A binder at this site on the YkgJ family cysteine cluster protein from Methanogenium had to satisfy two kinds of chemistry at once. Aromatic and methionine side chains offered nonpolar surface to bury, but they lay among charged groups and exposed backbone, which are costly to cover without a polar partner. All structures and binding outcomes described here came from computation, and none was measured.

Target sequence: MEKVHDLAEEIRKTGFQCLMCGGCCARGEDDGMLVLVSAPEIRAIMDHTGLAWDEIAEPYPEWIPAEGGGEFTLAWCLRRTEKACIFLDEQKRCTIYPARPLICRTYPFALEEGSLSVYACPGTGHTPSCSEAETLAEECIRRDSAETKDAERTREIFMTMELGPNEHAVVDSEGVKRIWVK

Starting minibinder, 73 residues: MKRLRQLLRAMGYDPFARELYEEFNEFARAVENGESGLSDEEVEEVVDEYAEIAEKLWRKHMRKLRRGNFKKR

Backbone model:
């Protein structure tokens, strides 16, 4: 309660209103806005859309060699077209709005090590309503908690992981998900 | 000890994690060679200390990863 109130005051001081620019969903010149997603977030999108896992997500493209000769990555990310997230429509609206990944619900705000962080967004500098600021603060706290639990579960899975030669896997909070690349 | 080494290696782009990995390997080698001068209980205490630090580093590493390539204001 007090933490929510304090965080909401910081958000109000920053000011925010989404301008519906689509920039946080777009690849841009820097190949930016790669959205990393957890297994529970992917499943929520599957439930909302009826799409398969492989239609929603792909492995995070940083591969790490395993001691057994295979390779792994530590995250999934949302699939993108050449220009943007696959869920950004032609009107620059998110087609999965009710099932957005947590980062998409809180952007440009994040709770990082007990403090508010603000990411680049042209919508900052506007004053949100009191209810909107508290909602964003609650979402930031919920996101921080969920991401912390997901990271710890992923660590536990990783500590028991074994990969052999020519194996490729994503290690997430549900387990070691082997994928076929050849 | 092997699993802790692997966890630290997985964070290999973090210079602090790399330093900790090297330090922990040195400790592990001394224990394996009977050169540490520590009891089994003392070794366990040191390993637990490294594990606590590694756990905190893992949380920071995974948070940085989840930020992807988004830029702070």
């Amino acid at each position: 309660m007090e933490k929510v109130h304090d965080l909401a005051e910081e958000i109000r001081k920053t000011g925010f209103q989404c301008l519906m620019c689509g920039g946080c969903c777009a690849r841009g010149e820097d190949d930016g806005m790669l959205v990393l997603v957890s297994a529970p977030e992917i499943r929520a999108i599957m439930d909302h859309t009826g799409l398969a896992w492989d239609e929603i997500a792909e492995p995070y493209p940083e591969w790490i060699p395993a001691e057994g000769g295979g390779e792994f990555t530590l995250a999934w990310c949302l699939r993108r077209t050449e220009k943007a997230c696959i869920f950004l429509d032609e009107q620059k609206r998110c087609t999965i709005y009710p099932a957005r990944p947590l980062i998409c619900r809180t952007y440009p705000f994040a709770l990082e090590e007990g403090s508010l962080s603000v990411y680049a967004c042209p919508g900052t500098g506007h004053t949100p309503s009191c209810s909107e600021a508290e909602t964003l603060a609650e979402e930031c706290i919920r996101r921080d908690s969920a991401e912390t639990k997901d990271a710890e579960r992923t660590r536990e899975i990783f500590m028991t992981m074994e990969l052999g030669p020519n194996e490729h896997a994503v290690v997430d909070s549900e387990g070691v998900k082997r994928i076929w690349v050849k | 000890m092997k699993r802790l080494r692997q966890l630290l290696r997985a964070m290999g782009y973090d210079p602090f994690a790399r330093e900790l990995y090297e330090e922990f390997n040195e400790f592990a080698r001394a224990v394996e060679n009977g050169e540490s001068g520590l009891s089994d209980e003392e070794v366990e205490e040191v390993v637990d200390e490294y594990a606590e630090i590694a756990e905190k580093l893992w949380r920071k590493h995974m948070r940085k990863l989840r930020r992807g390539n988004f830029k702070k204001r």

The binder met the target through helix 1, helix 3 and its C-terminal loop. Each variant was made from, and compared with, the best design up to that point, called the baseline.

## Variant 1: R67V

R67V replaced a helix 3 arginine that formed a salt bridge with target Glu112 and a hydrogen bond with target Tyr119. The replacement was predicted to be harmless, though no improvement, and was not kept. Val67 still lay against target Tyr119, while binder Arg59 gained a salt bridge to target Glu152 that may have offset the lost one.

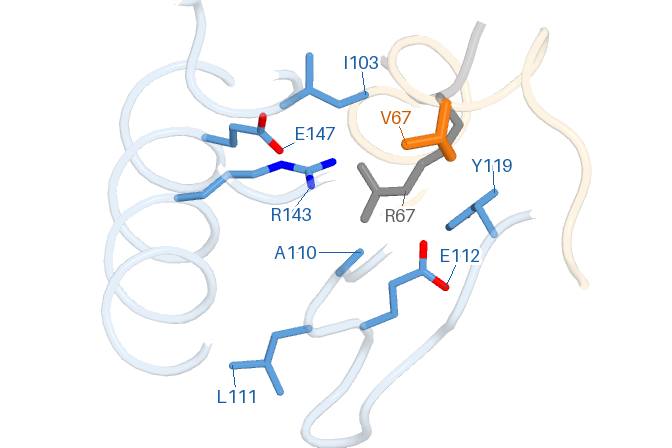
R67V is shown near target Glu112 and Tyr119, with the old side chain in gray, the new one in orange and target residues in blue. In every panel, a dashed line is a polar contact in that particular model; the text goes by what most predictions agree on, which may be fewer bonds.

## Variant 2: R66F/R67K

R66F/R67K changed Arg67 together with its neighbor Arg66, which rested on target Glu147 and paired with target Asp150. Predicted affinity held about level, and the baseline stayed. Phe66 reached target Leu36, Val37, Ser38, Ala75 and Glu147, while Lys67 paired with Glu147, close to the like charge of target Arg143. New packing plausibly compensated for the lost Asp150 salt bridge.

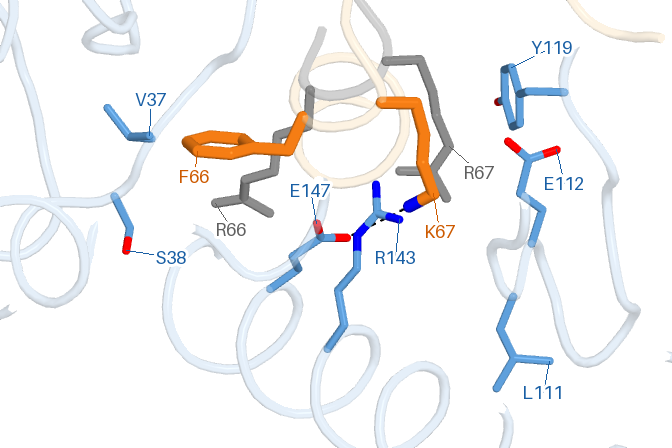
R66F/R67K is shown with target Val37, Ser38, Glu112, Arg143 and Glu147.

## Variant 3: A51L

A51L enlarged a helix 3 alanine that had no stable contact with the target. It was expected neither to help nor to hurt, and was set aside. Leu51 did not engage the target either, which probably explains why the extra bulk brought nothing.

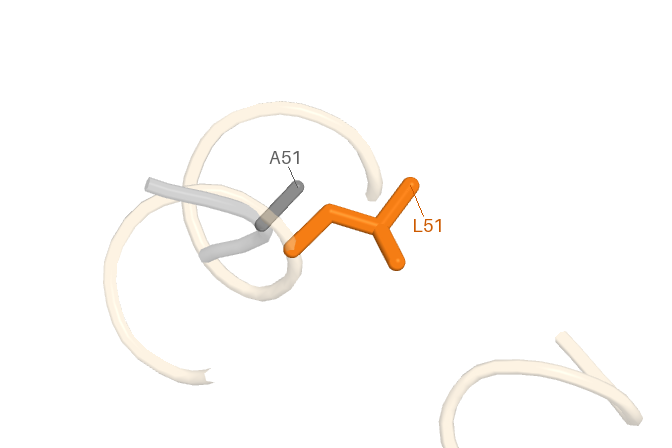
A51L is shown with no target residue near enough to be drawn.

## Variant 4: L7T/R66I

L7T/R66I altered two helices. Leu7 in helix 1 had nestled against target Arg155, Phe158 and Met159, and Arg66 had engaged target Glu147 and Asp150. Predicted affinity fell sharply, and the variant was dropped. No reliable bound structure was obtained. Threonine may have been too small and polar for the patch under Leu7, and β-branched isoleucine may have suited helix 3 poorly. Losing the Arg66 charge seemed an insufficient explanation, since R66F/R67K had been tolerated.

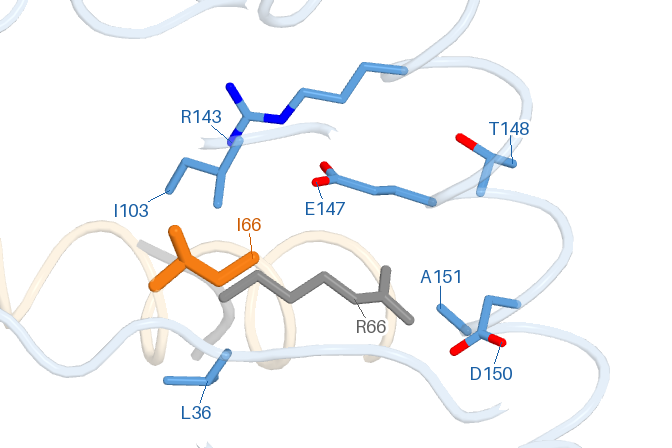
R66I is shown among target Leu36, Glu147, Asp150 and Ala151.

## Variant 5: R66P/K72Y

R66P/K72Y removed two salt-bridging side chains: Arg66, the partner of target Asp150, and Lys72 in the terminal loop, which paired with target Glu112 and leaned on target Tyr119. The pair was predicted to be very harmful and was rejected. The binder could not be placed with confidence. Proline lacks the amide hydrogen that a helix needs and may have distorted helix 3, although the tyrosine could also have contributed.

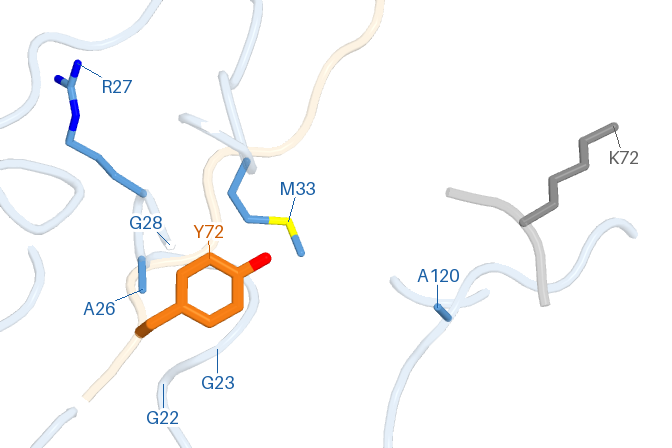
K72Y, with the variant laid onto the baseline pose, is shown near target Gly23, Met33 and Ala120.

## Variant 6: W58L/R73S

In W58L/R73S, the first replacement removed a helix 3 tryptophan that sat among target Leu74, Ala151, Thr154 and Arg155 and hydrogen-bonded to the Ala151 backbone. The second removed the terminal arginine, which touched and hydrogen-bonded to target Val118 and Thr124. Together they were predicted to weaken binding greatly, so the baseline stood. With no dependable complex to inspect, one likely cause was that leucine could supply neither the broad face of the indole nor its hydrogen bond. Serine may also have cost packing at the terminus.

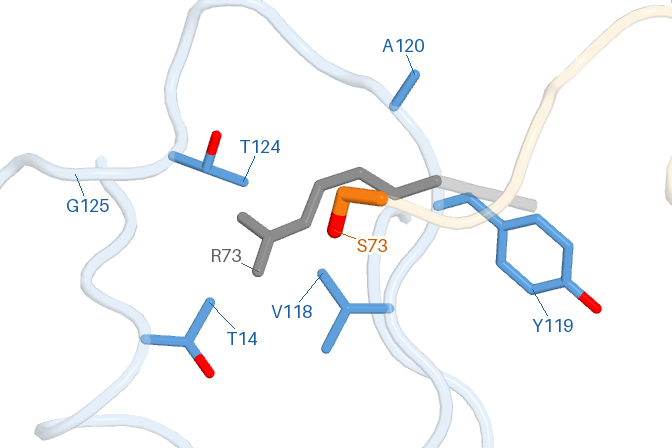
R73S is shown beside target Val118, Tyr119 and Thr124.

## Variant 7: W58S/L65Y

W58S/L65Y changed the same tryptophan along with Leu65, two turns further along helix 3, which touched target Leu36, Tyr60 and Leu74. This variant was expected to hurt severely and was discarded. Its position on the target was uncertain. Serine would probably leave the tryptophan's site empty, and tyrosine might crowd its neighbors, but the two effects could not be separated.

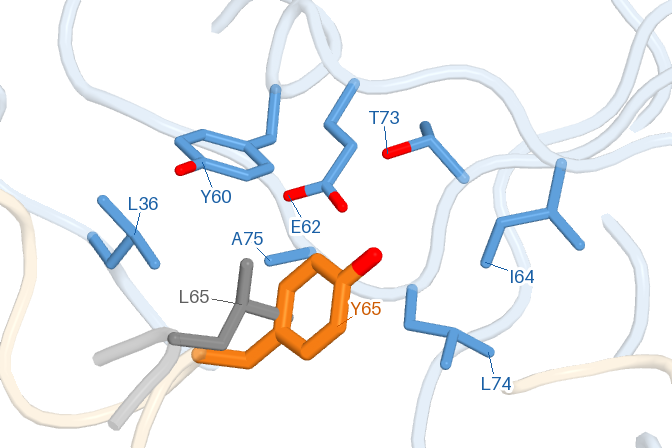
L65Y is shown with target Leu36, Tyr60 and Leu74.

## Variant 8: R63Y/K72H

R63Y/K72H replaced Arg63 in helix 3, which paired with target Asp144 and hydrogen-bonded to target Thr148, and Lys72, a partner of target Glu112. Predicted affinity fell, and neither replacement was kept. Tyr63 hydrogen-bonded to target Glu112, and His72 to target Tyr119. These bonds were apparently a poor exchange for salt bridges on an acidic surface.

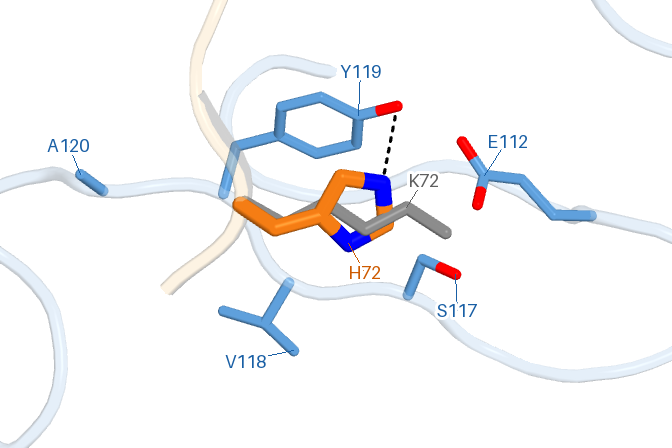
K72H is shown next to target Glu112 and Tyr119.

## Variant 9: L65I

L65I swapped the helix 3 leucine facing target Leu36, Tyr60 and Leu74 for its isomer. Predicted binding was essentially unchanged, so leucine remained. Ile65 touched the same target residues, suggesting that this nonpolar patch accepted either branching pattern.

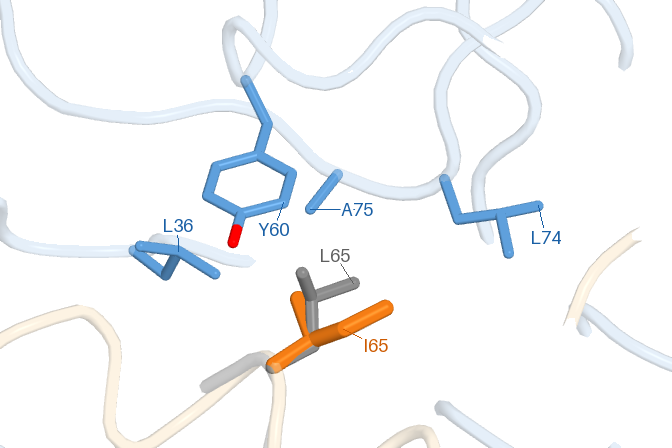
L65I is shown against target Leu36, Tyr60, Leu74 and Ala75.

## Variant 10: R63D/R67P

R63D/R67P replaced two helix 3 arginines, the first engaged with target Asp144 and Thr148 and the second with target Glu112 and Tyr119. A large fall in predicted affinity ruled the variant out. No trustworthy binding arrangement emerged. Asp63 would be expected to repel target Asp144, and because position 67 had tolerated valine and lysine, any harm from proline probably arose in the backbone.

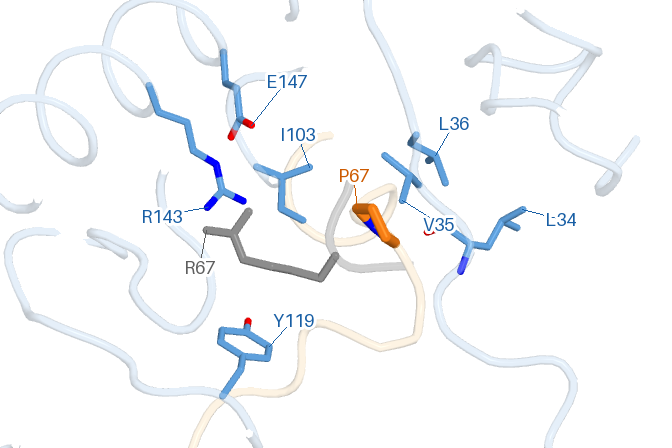
R67P, with the variant laid onto the baseline pose, is shown near target Ile103, Tyr119, Arg143 and Glu147.

## Variant 11: R63K/F70R

R63K/F70R changed the arginine paired with target Asp144, along with Phe70 in the terminal loop, whose ring lay among target Met33, Ile103, Tyr107 and Tyr119. The combination was predicted to strengthen binding and became the baseline.

Lys63 preserved the bonds to target Asp144 and Thr148 and added packing against target Glu147 and Thr148. Arg70 kept the ring's neighbors and also hydrogen-bonded to the backbone of target Leu34, plausibly because arginine combines a long nonpolar stem with a polar tip. Elsewhere, binder Arg59 gained a salt bridge to target Glu152. Neither replacement was tested alone, so the gain belonged to the pair.

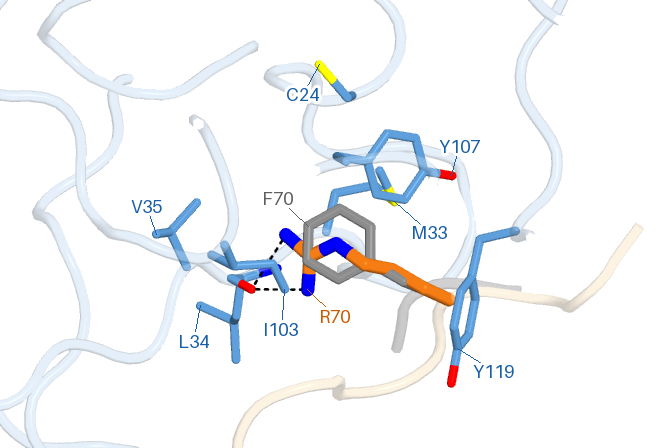
F70R is shown among target Met33, Leu34, Ile103, Tyr107 and Tyr119.

## Variant 12: R59H/K71W

R59H/K71W replaced Arg59 in helix 3, now paired with target Glu152, and Lys71 in the loop, whose backbone bonded to that of target Ala120. It was predicted to be harmful and was not carried forward. His59 made a hydrogen bond to Glu152 in place of the salt bridge, and Trp71 found no lasting contact. Binder Arg70 and Lys72 also lost their bonds to target Leu34 and Glu112, respectively, which suggested that the loop had been unsettled.

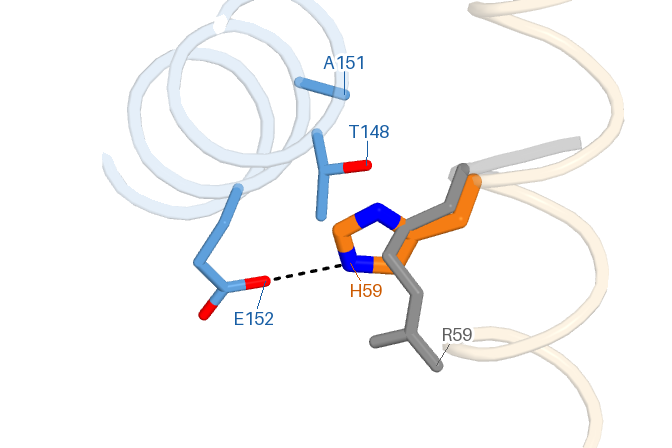
R59H is shown with target Thr148, Ala151 and Glu152.

## Variant 13: A54F/E55K

A54F/E55K changed adjacent helix 3 residues. Ala54 had no persistent target contact, while Glu55 paired with target Arg155 but sat near the like charge of target Glu152. Predicted affinity rose, and both replacements joined the baseline.

Phe54 settled against target Arg155 and Met159. Lys55 still touched Arg155, now as a like charge. Helix 1 contacts shifted too: binder Arg3 let go of target Met159 and Met161, while binder Arg9, Ala10 and Tyr13 gained contacts with target Met161, Met159 and Ala66, respectively. Added burial and relief of the Glu152 repulsion may have outweighed the less favorable charge beside Arg155, but each replacement's share was unresolved.

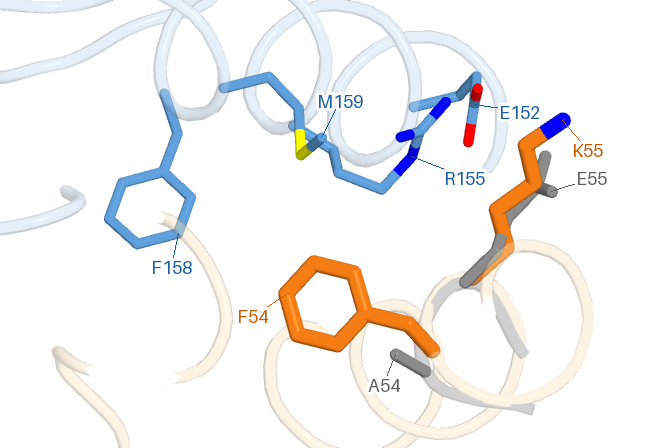
A54F/E55K is shown with target Glu152, Arg155, Phe158 and Met159.

## Variant 14: N69L/K72W

N69L/K72W altered the terminal loop, where Asn69 only grazed target Asp30, Gly32 and Met33, and Lys72 engaged target Glu112 and Tyr119. The variant was expected to hurt, and the baseline was retained. Leu69 met target Tyr107, and Trp72 moved to a patch that included target Cys21, Cys24, Met33 and Pro122. The Glu112 salt bridge was gone, and binder Arg70 lost its contacts with target Met33, Leu34 and Ile103. The new packing seemed to cost more than it supplied.

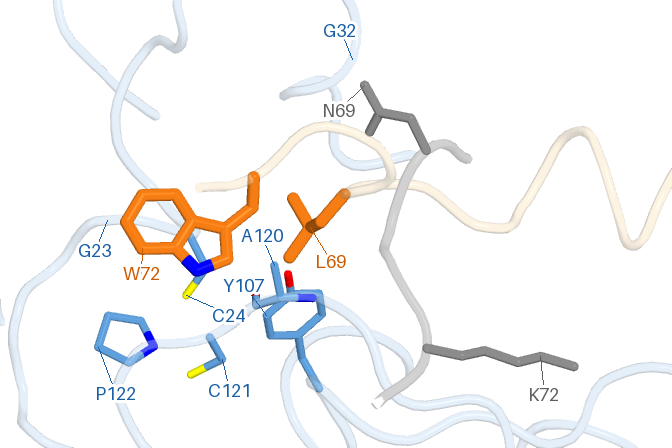
N69L/K72W, with the old binder laid onto the new pose, is shown near target Cys24, Tyr107 and Pro122.

## Variant 15: D14L

D14L replaced an aspartate in the loop after helix 1 that had no regular partner on the target. It was predicted to be helpful and was adopted. Leu14 lay against target Phe158, probably extending the nonpolar cover over that ring while removing a nearby charge. The gain came despite lost packing between binder Trp58 and target Ala151, and between binder Leu65 and target Leu36.

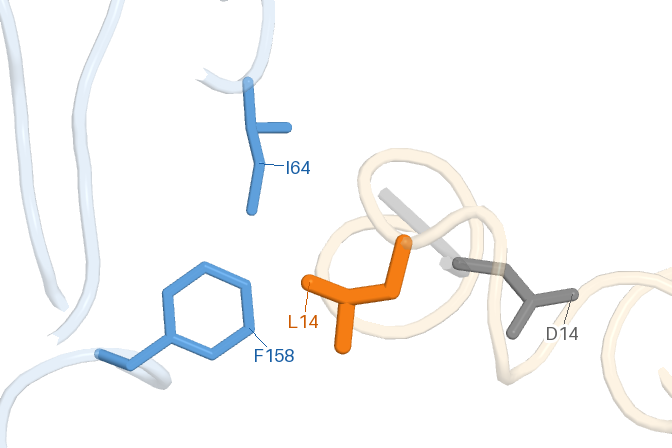
D14L is shown beside target Ile64 and Phe158.

## What the predictions favored

The best design carried D14L/A54F/E55K/R63K/F70R. Its modelled interface was confident, and its predicted binding ranked far above that of the start.

Final sequence: MKRLRQLLRAMGYLPFARELYEEFNEFARAVENGESGLSDEEVEEVVDEYAEIFKKLWRKHMKKLRRGNRKKR

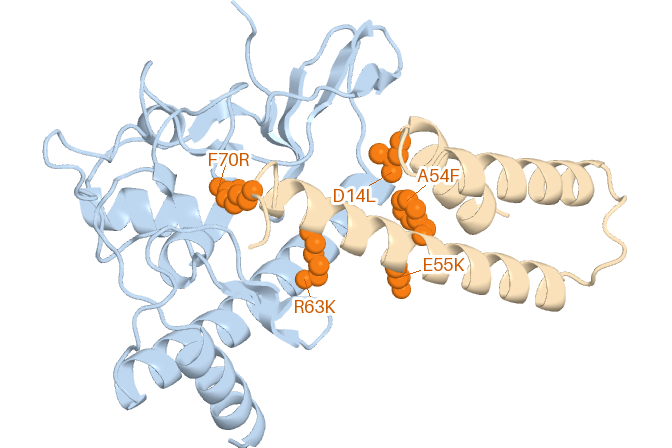
The final complex is shown with the target in pale blue, the binder in pale orange and side chains that differ from the start as orange spheres.

The predictions favored nonpolar cover over target Phe158 and Met159, supplied by binder Ala10, Tyr13, Leu14 and Phe54, although only Leu14 was shown to help on its own. In helix 3 they favored tryptophan at 58, an aliphatic side chain at 65 and a positive charge at 63, facing target Asp144. In the terminal loop they favored arginine at 70, lysine at 72 beside target Glu112, and backbone hydrogen bonds from positions 71 and 73 to target Ala120 and Val118. Binder positions 66 and 67 tolerated some replacements, and extra bulk at 51 added nothing.

The changes to avoid were proline at 66 or 67, smaller side chains at 58, a polar residue at 7, loss of the positive charge at 63 and aromatic rings at 71 or 72. Each appeared only alongside another replacement, so these cautions remained inferences from paired predictions.